The target was the KilA-N domain of the putative KilA-N domain-containing protein L33 from Acanthamoeba polyphaga mimivirus. Its site combined several helices with neighbouring strands and loops, and the design set against it was a three-helix minibinder of 64 residues.

Target sequence: RYTKCQYCDIYIIIDNENGYINITSLCSIISKKIGKEKTFKQWKKNKTSKEQVEEMAKLEKISEKKLFIDICSGPKKMQGKYIHPGLVTLVVHWISPEFAAKVSLWIEEW

Starting binder sequence: MSEFDRHVRRQIRGMSPRQQRRTLRLFRRLARIGEGLSPDDQILFAAYNVALLARMVLRARKAA

Backbone model:
Amino acid sequence: RYTKCQYCDIYIIIDNENGYINITSLCSIISKKIGKEKTFKQWKKNKTSKEQVEEMAKLEKISEKKLFIDICSGPKKMQGKYIHPGLVTLVVHWISPEFAAKVSLWIEEW
Amino acid sequence: MSEFDRHVRRQIRGMSPRQQRRTLRLFRRLARIGEGLSPDDQILFAAYNVALLARMVLRARKAA
């Protein structure tokens, strides 16, 4: 069962059973808005990203493969790769280092 | 009340009343920060907020 969360005129697709987020859809939406192709596949190839996946798996006490779920059936709009929400923030930071720097400063204000 | 505010309220219903209040305060502060961002940054911030909420809900479910 999936929820479409509307925020800032974009829809983010969430799997309600596990809280994982459709990163395929999210990257597509963001790429369109910024006019620059940024895909999860590109992010996942980076050495730094592979290290981050390893560390997230350790922190969550699950295997690396369980951080990702491929949905290839059901409604086509809901299909795609779903990932642990902790990885989503890392992908977003990779898409925009400028945004990542701003978030780092805001965390100190939290 | 915004669509995201409704989403937050639905997702945190399993938390204690104290945790619900703290979480709502956090996302109201984040919404205020978001209002001051460029349109492109608002999109990225939206994804960040959704992911942050999902992590908080997952951790609350594990603690239960």
């Amino acid at each position: 069962r999936y929820t479409k969360c509307q925020y800032c005129d974009i829809y983010i697709i969430i799997d309600n059973e596990n809280g994982y987020i459709n990163i395929t859809s999210l990257c597509s939406i963001i790429s369109k808005k910024i006019g620059k192709e940024k895909t999860f596949k590109q992010w996942k190839k980076n050495k730094t990203s592979k290290e981050q996946v390893e560390e997230m798996a350790k922190l969550e006490k699950i295997s690396e493969k369980k951080l990702f779920i491929d949905i290839c059936s059901g409604p086509k709009k809901m299909q795609g790769k779903y990932i642990h929400p902790g990885l989503v923030t890392l992908v977003v930071h990779w898409i925009s280092p400028e945004f990542a720097a701003k978030v780092s400063l805001w965390i100190e204000e939290w | 009340m915004s669509e995201f505010d409704r989403h937050v309220r639905r997702q945190i219903r399993g938390m204690s009343p104290r945790q619900q209040r703290r979480t709502l305060r956090l996302f109201r502060r984040l919404a205020r920060i978001g209002e001051g961002l460029s349109p492109d940054d608002q999109i990225l911030f939206a994804a960040y907020n959704v992911a942050l909420l999902a992590r908080m809900v997952l951790r609350a479910r594990k603690a239960a």

The site was largely hydrophobic, with charged residues such as Lys33, Glu60 and Lys102 among the nonpolar ones. The binder's third helix made most of the contacts, lying against target residues that included Pro85, Val92 and Phe99. Its first helix met the target's Cys5 and Tyr7, and its second met the target's Trp106 and Trp110. All structures and binding effects here were predicted by a model, and experiments might show otherwise. Each mutant was made from, and compared with, the best design up to that point, called the parent sequence.

The first mutant had tyrosine in place of Arg59, a third-helix residue with no lasting contact with the target. Predicted affinity decreased slightly, and the mutation was dropped. The tyrosine formed a hydrogen bond to the target's Glu60, while the binder's nearby Arg55 lost contact with the target's Gly86. The new bond apparently did not make up for small rearrangements elsewhere.

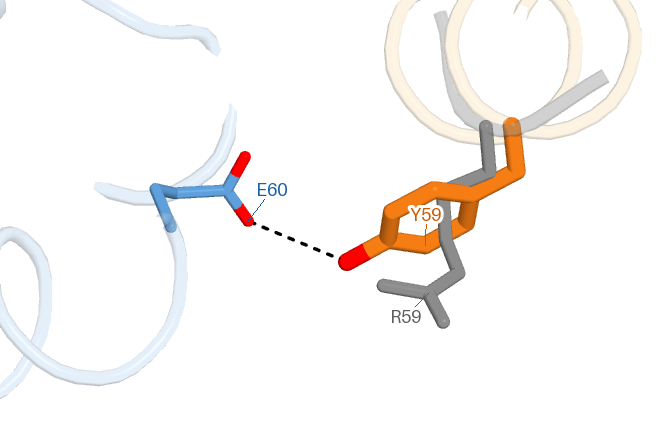
Tyrosine (orange) in place of the binder's Arg59 (gray), with the target's Glu60 (blue). These views use one predicted model apiece and draw its polar contacts as dashes; only those that persist from model to model count as bonds in the text.

The next mutant combined glutamate in place of Tyr48, asparagine in place of Arg55 and histidine in place of Leu58. Tyr48 had rested against the target's Thr89, His93, Phe99 and Val103, Arg55 against its Pro85 and Gly86, and Leu58 against Pro85. Predicted affinity was essentially unchanged, so the parent sequence stayed. Glu48 lost the Thr89 and Val103 contacts but hydrogen-bonded to His93, Asn55 kept only Pro85, and His58 hydrogen-bonded to the target's Glu60. New polar bonds may have offset the lost packing, although the three effects could not be separated.

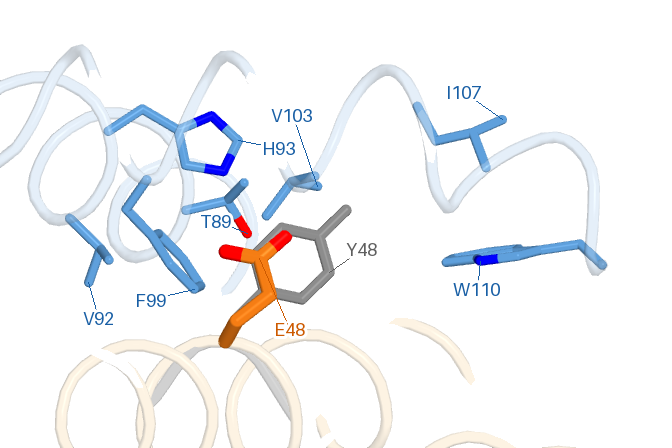
Glutamate in place of the binder's Tyr48, with target residues including Thr89, His93, Phe99 and Val103.

Glutamate was then tried alone in place of Leu58, the third-helix residue lying on the target's Pro85. This decreased predicted affinity, and leucine was retained. The glutamate gave up the proline contact and put a negative charge close to the target's Glu60. Repulsion was a likely cause, since histidine had also lost that contact but had been tolerated in the preceding combination.

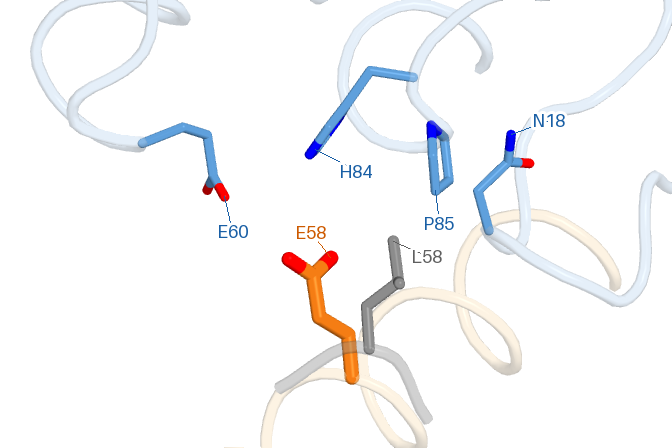
Glutamate in place of the binder's Leu58, with the target's Asn18, Glu60, His84 and Pro85.

Another mutant carried tyrosine in place of Arg29, valine in place of Gln42 and tyrosine in place of Lys62. In the second helix, Arg29 had hydrogen-bonded to the backbone of the target's Glu109. In the third, Gln42 had grazed the target's Cys8, and Lys62 had formed a salt bridge with its Glu60. Predicted affinity held about level, and none of the three was kept. Tyr29 lay against the target's Trp106 and Trp110 and hydrogen-bonded to Glu109 and the Trp106 backbone. Val42 remained peripheral, and Tyr62 found no stable partner. A gain around the tryptophans may have been cancelled by the loss of the salt bridge.

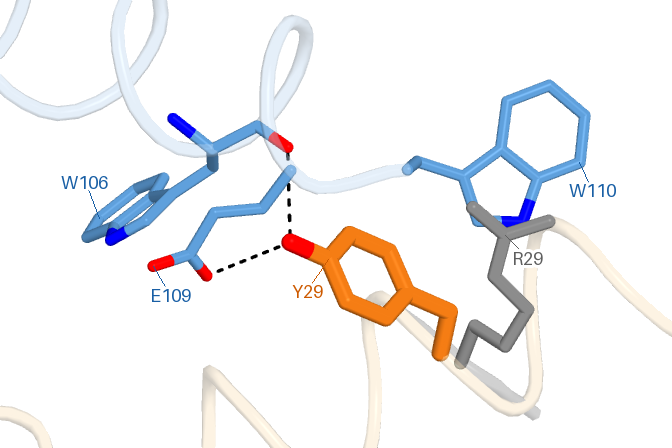
Tyrosine in place of the binder's Arg29, with the target's Trp106, Glu109 and Trp110.

Next came glutamine in place of His7, glycine in place of Leu37 and tyrosine in place of Arg55. His7, in the first helix, had touched the target's Cys5. Leu37, in the loop before the third helix, had touched the target's Trp106, and Arg55 its Pro85 and Gly86. Together the mutations decreased predicted affinity and were set aside. Gln7 kept its contact and added a hydrogen bond to the backbone of the target's Lys4, while Tyr55 gained the target's His84 and a hydrogen bond to Glu60. Gly37 no longer reached Trp106. Losing that hydrophobic contact, and perhaps loosening the loop, was a plausible cost, but this mutant alone could not assign the blame.

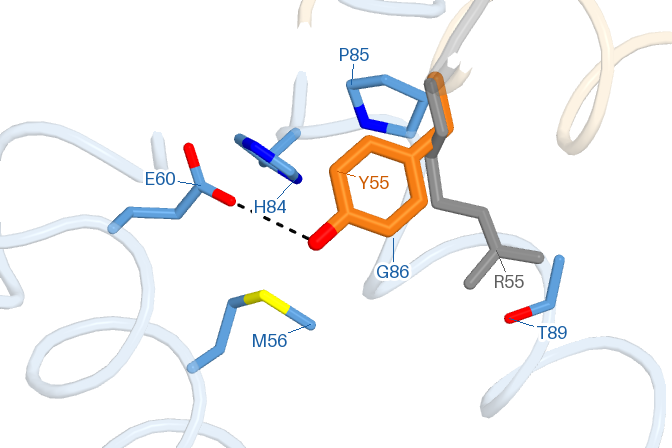
Tyrosine in place of the binder's Arg55, with target residues including Glu60, His84, Pro85 and Gly86.

Leucine was put in place of Asp41, which sat early in the third helix, touching the target's Phe99 and forming a salt bridge with its Lys102. There was little change in predicted affinity, and aspartate stayed. The leucine lay against the target's Glu98, Phe99 and Lys102, and farther along the helix the binder's Arg55 and Arg59 formed salt bridges with the target's Glu60. These contacts seemed to be a roughly even trade for the original charge pair.

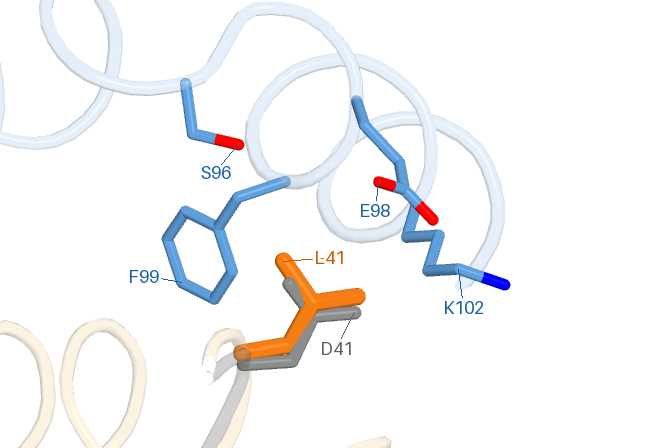
Leucine in place of the binder's Asp41, with the target's Ser96, Glu98, Phe99 and Lys102.

The following mutant had asparagine in place of Ala46, whose methyl group sat against the target's Tyr7 and Cys8. Predicted affinity decreased, leaving the parent sequence as it was. The asparagine kept both neighbours and hydrogen-bonded to Tyr7, but the binder's Phe4, Asn49 and Val50 lost packing against the target's Cys5, Tyr7 and Ile14, respectively. The larger, polar side chain probably disturbed a close fit along the target's strands.

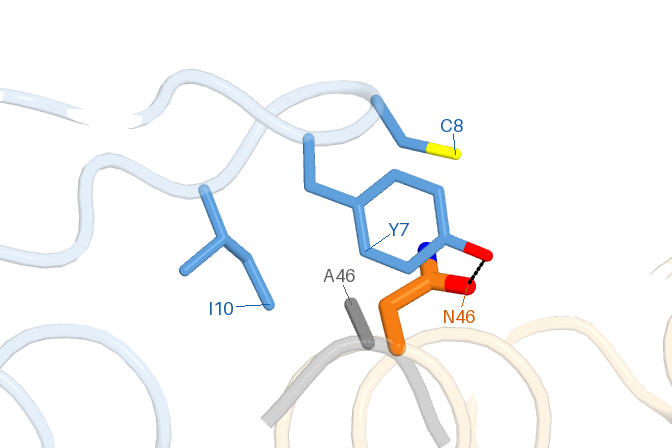
Asparagine in place of the binder's Ala46, with the target's Tyr7, Cys8 and Ile10.

One helical turn along, tyrosine was tried in place of Asn49, which had both touched and hydrogen-bonded to the target's Tyr7. The result was a decrease in predicted affinity, and the mutation was not kept. The new ring made no consistent contact with the target, and the binder's Arg55 came away from the target's Pro85 and Gly86. The position may have lacked room for a bulky side chain facing Tyr7.

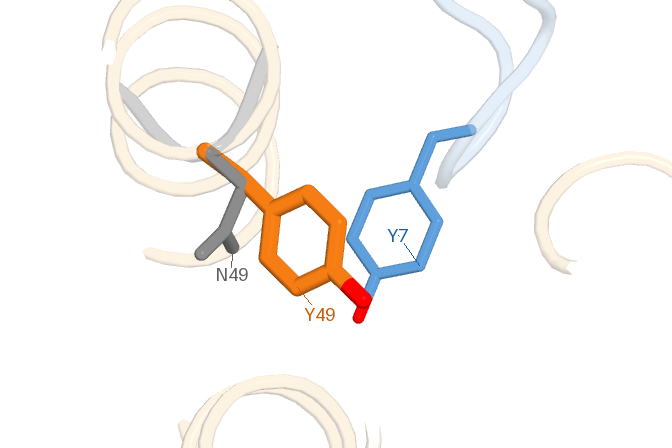
Tyrosine in place of the binder's Asn49, with the target's Tyr7.

Tyrosine in place of Arg55, the residue lying over the target's Pro85 and Gly86, was then tested by itself. Predicted affinity increased, and this mutant became the parent sequence. The tyrosine preserved both contacts, added packing against the target's His84 and Glu60, and hydrogen-bonded to Glu60. Its ring probably suited the surface offered by proline and glycine while presenting a hydroxyl to the carboxylate. The earlier decrease with this same tyrosine therefore appeared to come from one or both of the accompanying mutations at binder positions 7 and 37.

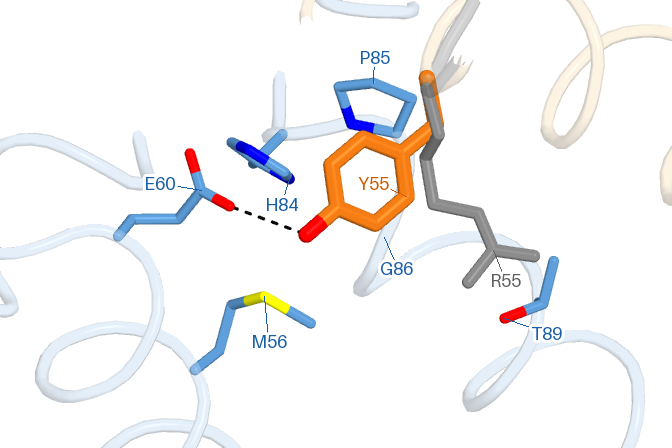
Tyrosine in place of the binder's Arg55, with the target's Met56, Glu60, His84, Pro85, Gly86 and Thr89.

On that background, phenylalanine was put in place of Leu44, which nestled among the target's Ile30, Val92, Ile95 and Phe99. Predicted affinity stayed about the same, and leucine remained. The ring kept the last three contacts and exchanged Ile30 for the target's Ser96. This hydrophobic patch seemed to accept either side chain without rewarding the extra size.

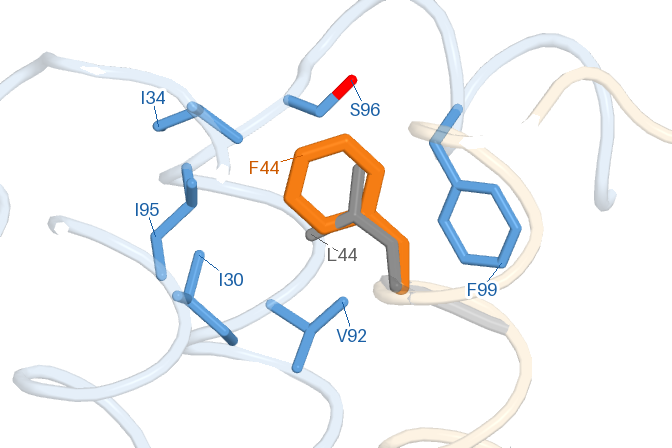
Phenylalanine in place of the binder's Leu44, with target residues including Ile30, Val92, Ile95, Ser96 and Phe99.

Its neighbour was changed next, with alanine in place of Ile43, which had touched the target's Ile10 and Lys33. Predicted affinity decreased, and the parent sequence was retained. Alanine still reached both residues, so its contacts did not readily explain the result, although a methyl group would be expected to bury less hydrophobic surface.

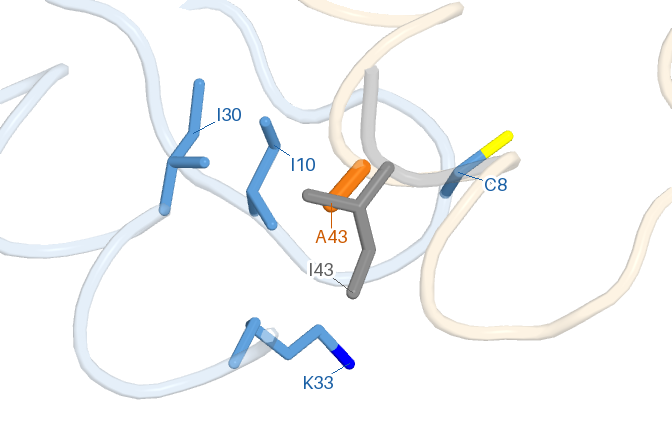
Alanine in place of the binder's Ile43, with the target's Cys8, Ile10, Ile30 and Lys33.

Alanine in place of Ile43 was also combined with leucine in place of Phe45 and serine in place of Asn49. In the parent sequence, Ile43 met the target's Ile10 and Lys33, Phe45 its Phe99 and Trp106, and Asn49 its Tyr7. This combination increased predicted affinity, and all three mutations were carried forward. Ala43 touched only Lys33, Leu45 kept both aromatic partners, and Ser49 just brushed Tyr7. Because the alanine had been unfavourable alone, the benefit presumably came from one or both of the other mutations, or from their interplay with it. Smaller side chains might have let the helix settle better, but the contacts offered no clear explanation.

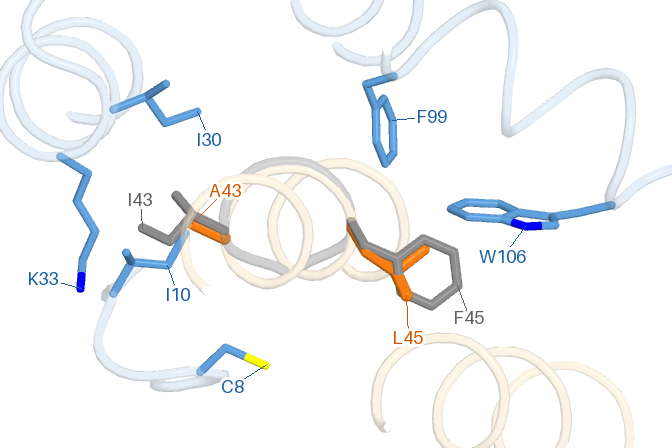
Leucine in place of the binder's Phe45 and alanine in place of its Ile43, with target residues including Ile10, Lys33, Phe99 and Trp106.

Tryptophan was then put in place of the new Leu45, which lay against the target's Phe99 and Trp106. A decrease in predicted affinity followed, so leucine stayed. The tryptophan reached the same two residues, while the binder's Leu30 lost the target's Trp110 and the binder's Val50 lost the target's Ile14. The large ring probably displaced other parts of the interface without finding new partners.

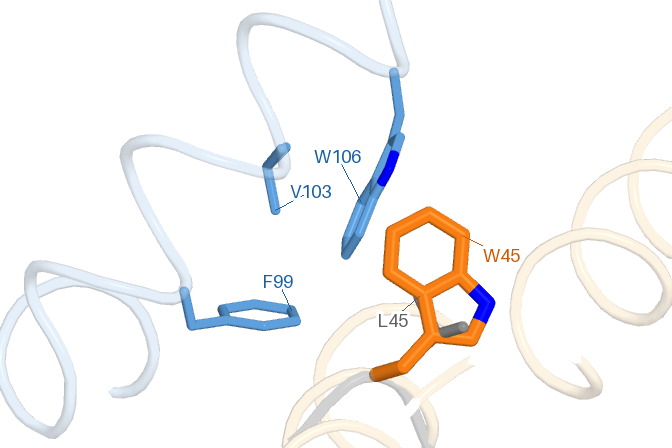
Tryptophan in place of the binder's Leu45, with the target's Phe99, Val103 and Trp106.

Methionine was tried in place of Val50, which faced the target's strands and touched its Ile12 and Ile14. Predicted affinity increased slightly, and the mutation was kept. Methionine gave up Ile14 but spread across the target's Cys5, Tyr7, Ile10, Tyr11 and Ile12, and the binder's Ala54 gained contact with the target's Ile21. A longer, flexible hydrophobic side chain likely followed this surface better than the short, branched valine.

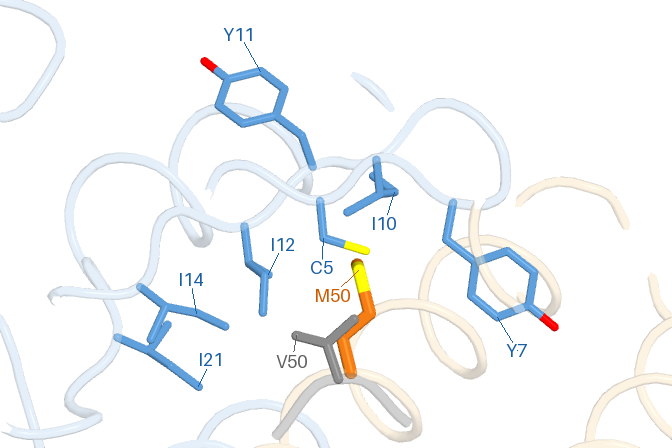
Methionine in place of the binder's Val50, with target residues including Cys5, Tyr7, Ile10, Tyr11, Ile12 and Ile14.

That mutant was the best design overall, with a large increase in predicted affinity over the start and a confidently modelled interface. It carried alanine in place of Ile43, leucine in place of Phe45, serine in place of Asn49, methionine in place of Val50 and tyrosine in place of Arg55, all in the third helix.

Final binder sequence: MSEFDRHVRRQIRGMSPRQQRRTLRLFRRLARIGEGLSPDDQALLAAYSMALLAYMVLRARKAA

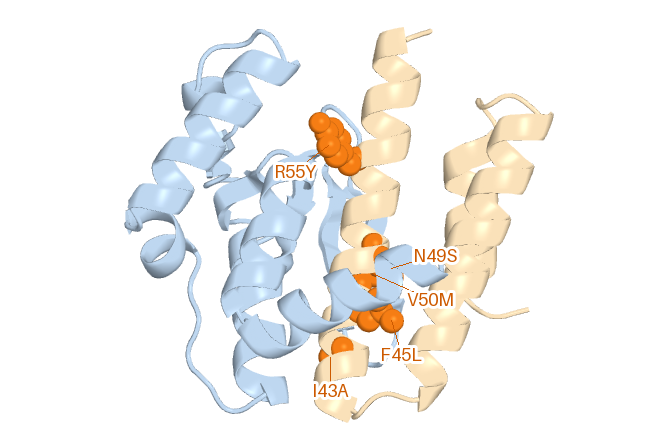
The final complex, with the target in pale blue, the binder in pale orange and the side chains that differ from the start as orange spheres.

Against this target, the predictions favoured a mostly hydrophobic third helix with bulk in selected places. Binder positions 44, 45 and 48 surrounded the target's Phe99, where leucine, leucine and tyrosine served, and phenylalanine was tolerated at 44. The gains traced to single mutations were tyrosine at 55, covering the target's His84 to Gly86 and bonding to its Glu60, and more modestly methionine at 50, against the strands. Alanine was preferred to asparagine at 46, while the smaller residues at 43, 45 and 49 were supported only as a set. Around this core, the best design kept Phe4 and His7 against the target's Cys5, and its own Leu26, Leu30, Ile33 and Leu37 against the target's Trp106 or Trp110. Its salt bridges from Asp41 and Lys62 also remained, though both appeared replaceable when other contacts formed.

The predictions disfavoured a negative charge at binder position 58 beside the target's Glu60, tryptophan at 45, tyrosine at 49, alanine at 43 on its own and, mildly, tyrosine at 59. Glycine at 37 and glutamine at 7 remained suspect, but were never tried separately. On the whole, the models favoured side chains that extended the packing while largely preserving neighbouring contacts, and an added hydrogen bond was not enough by itself to increase predicted affinity.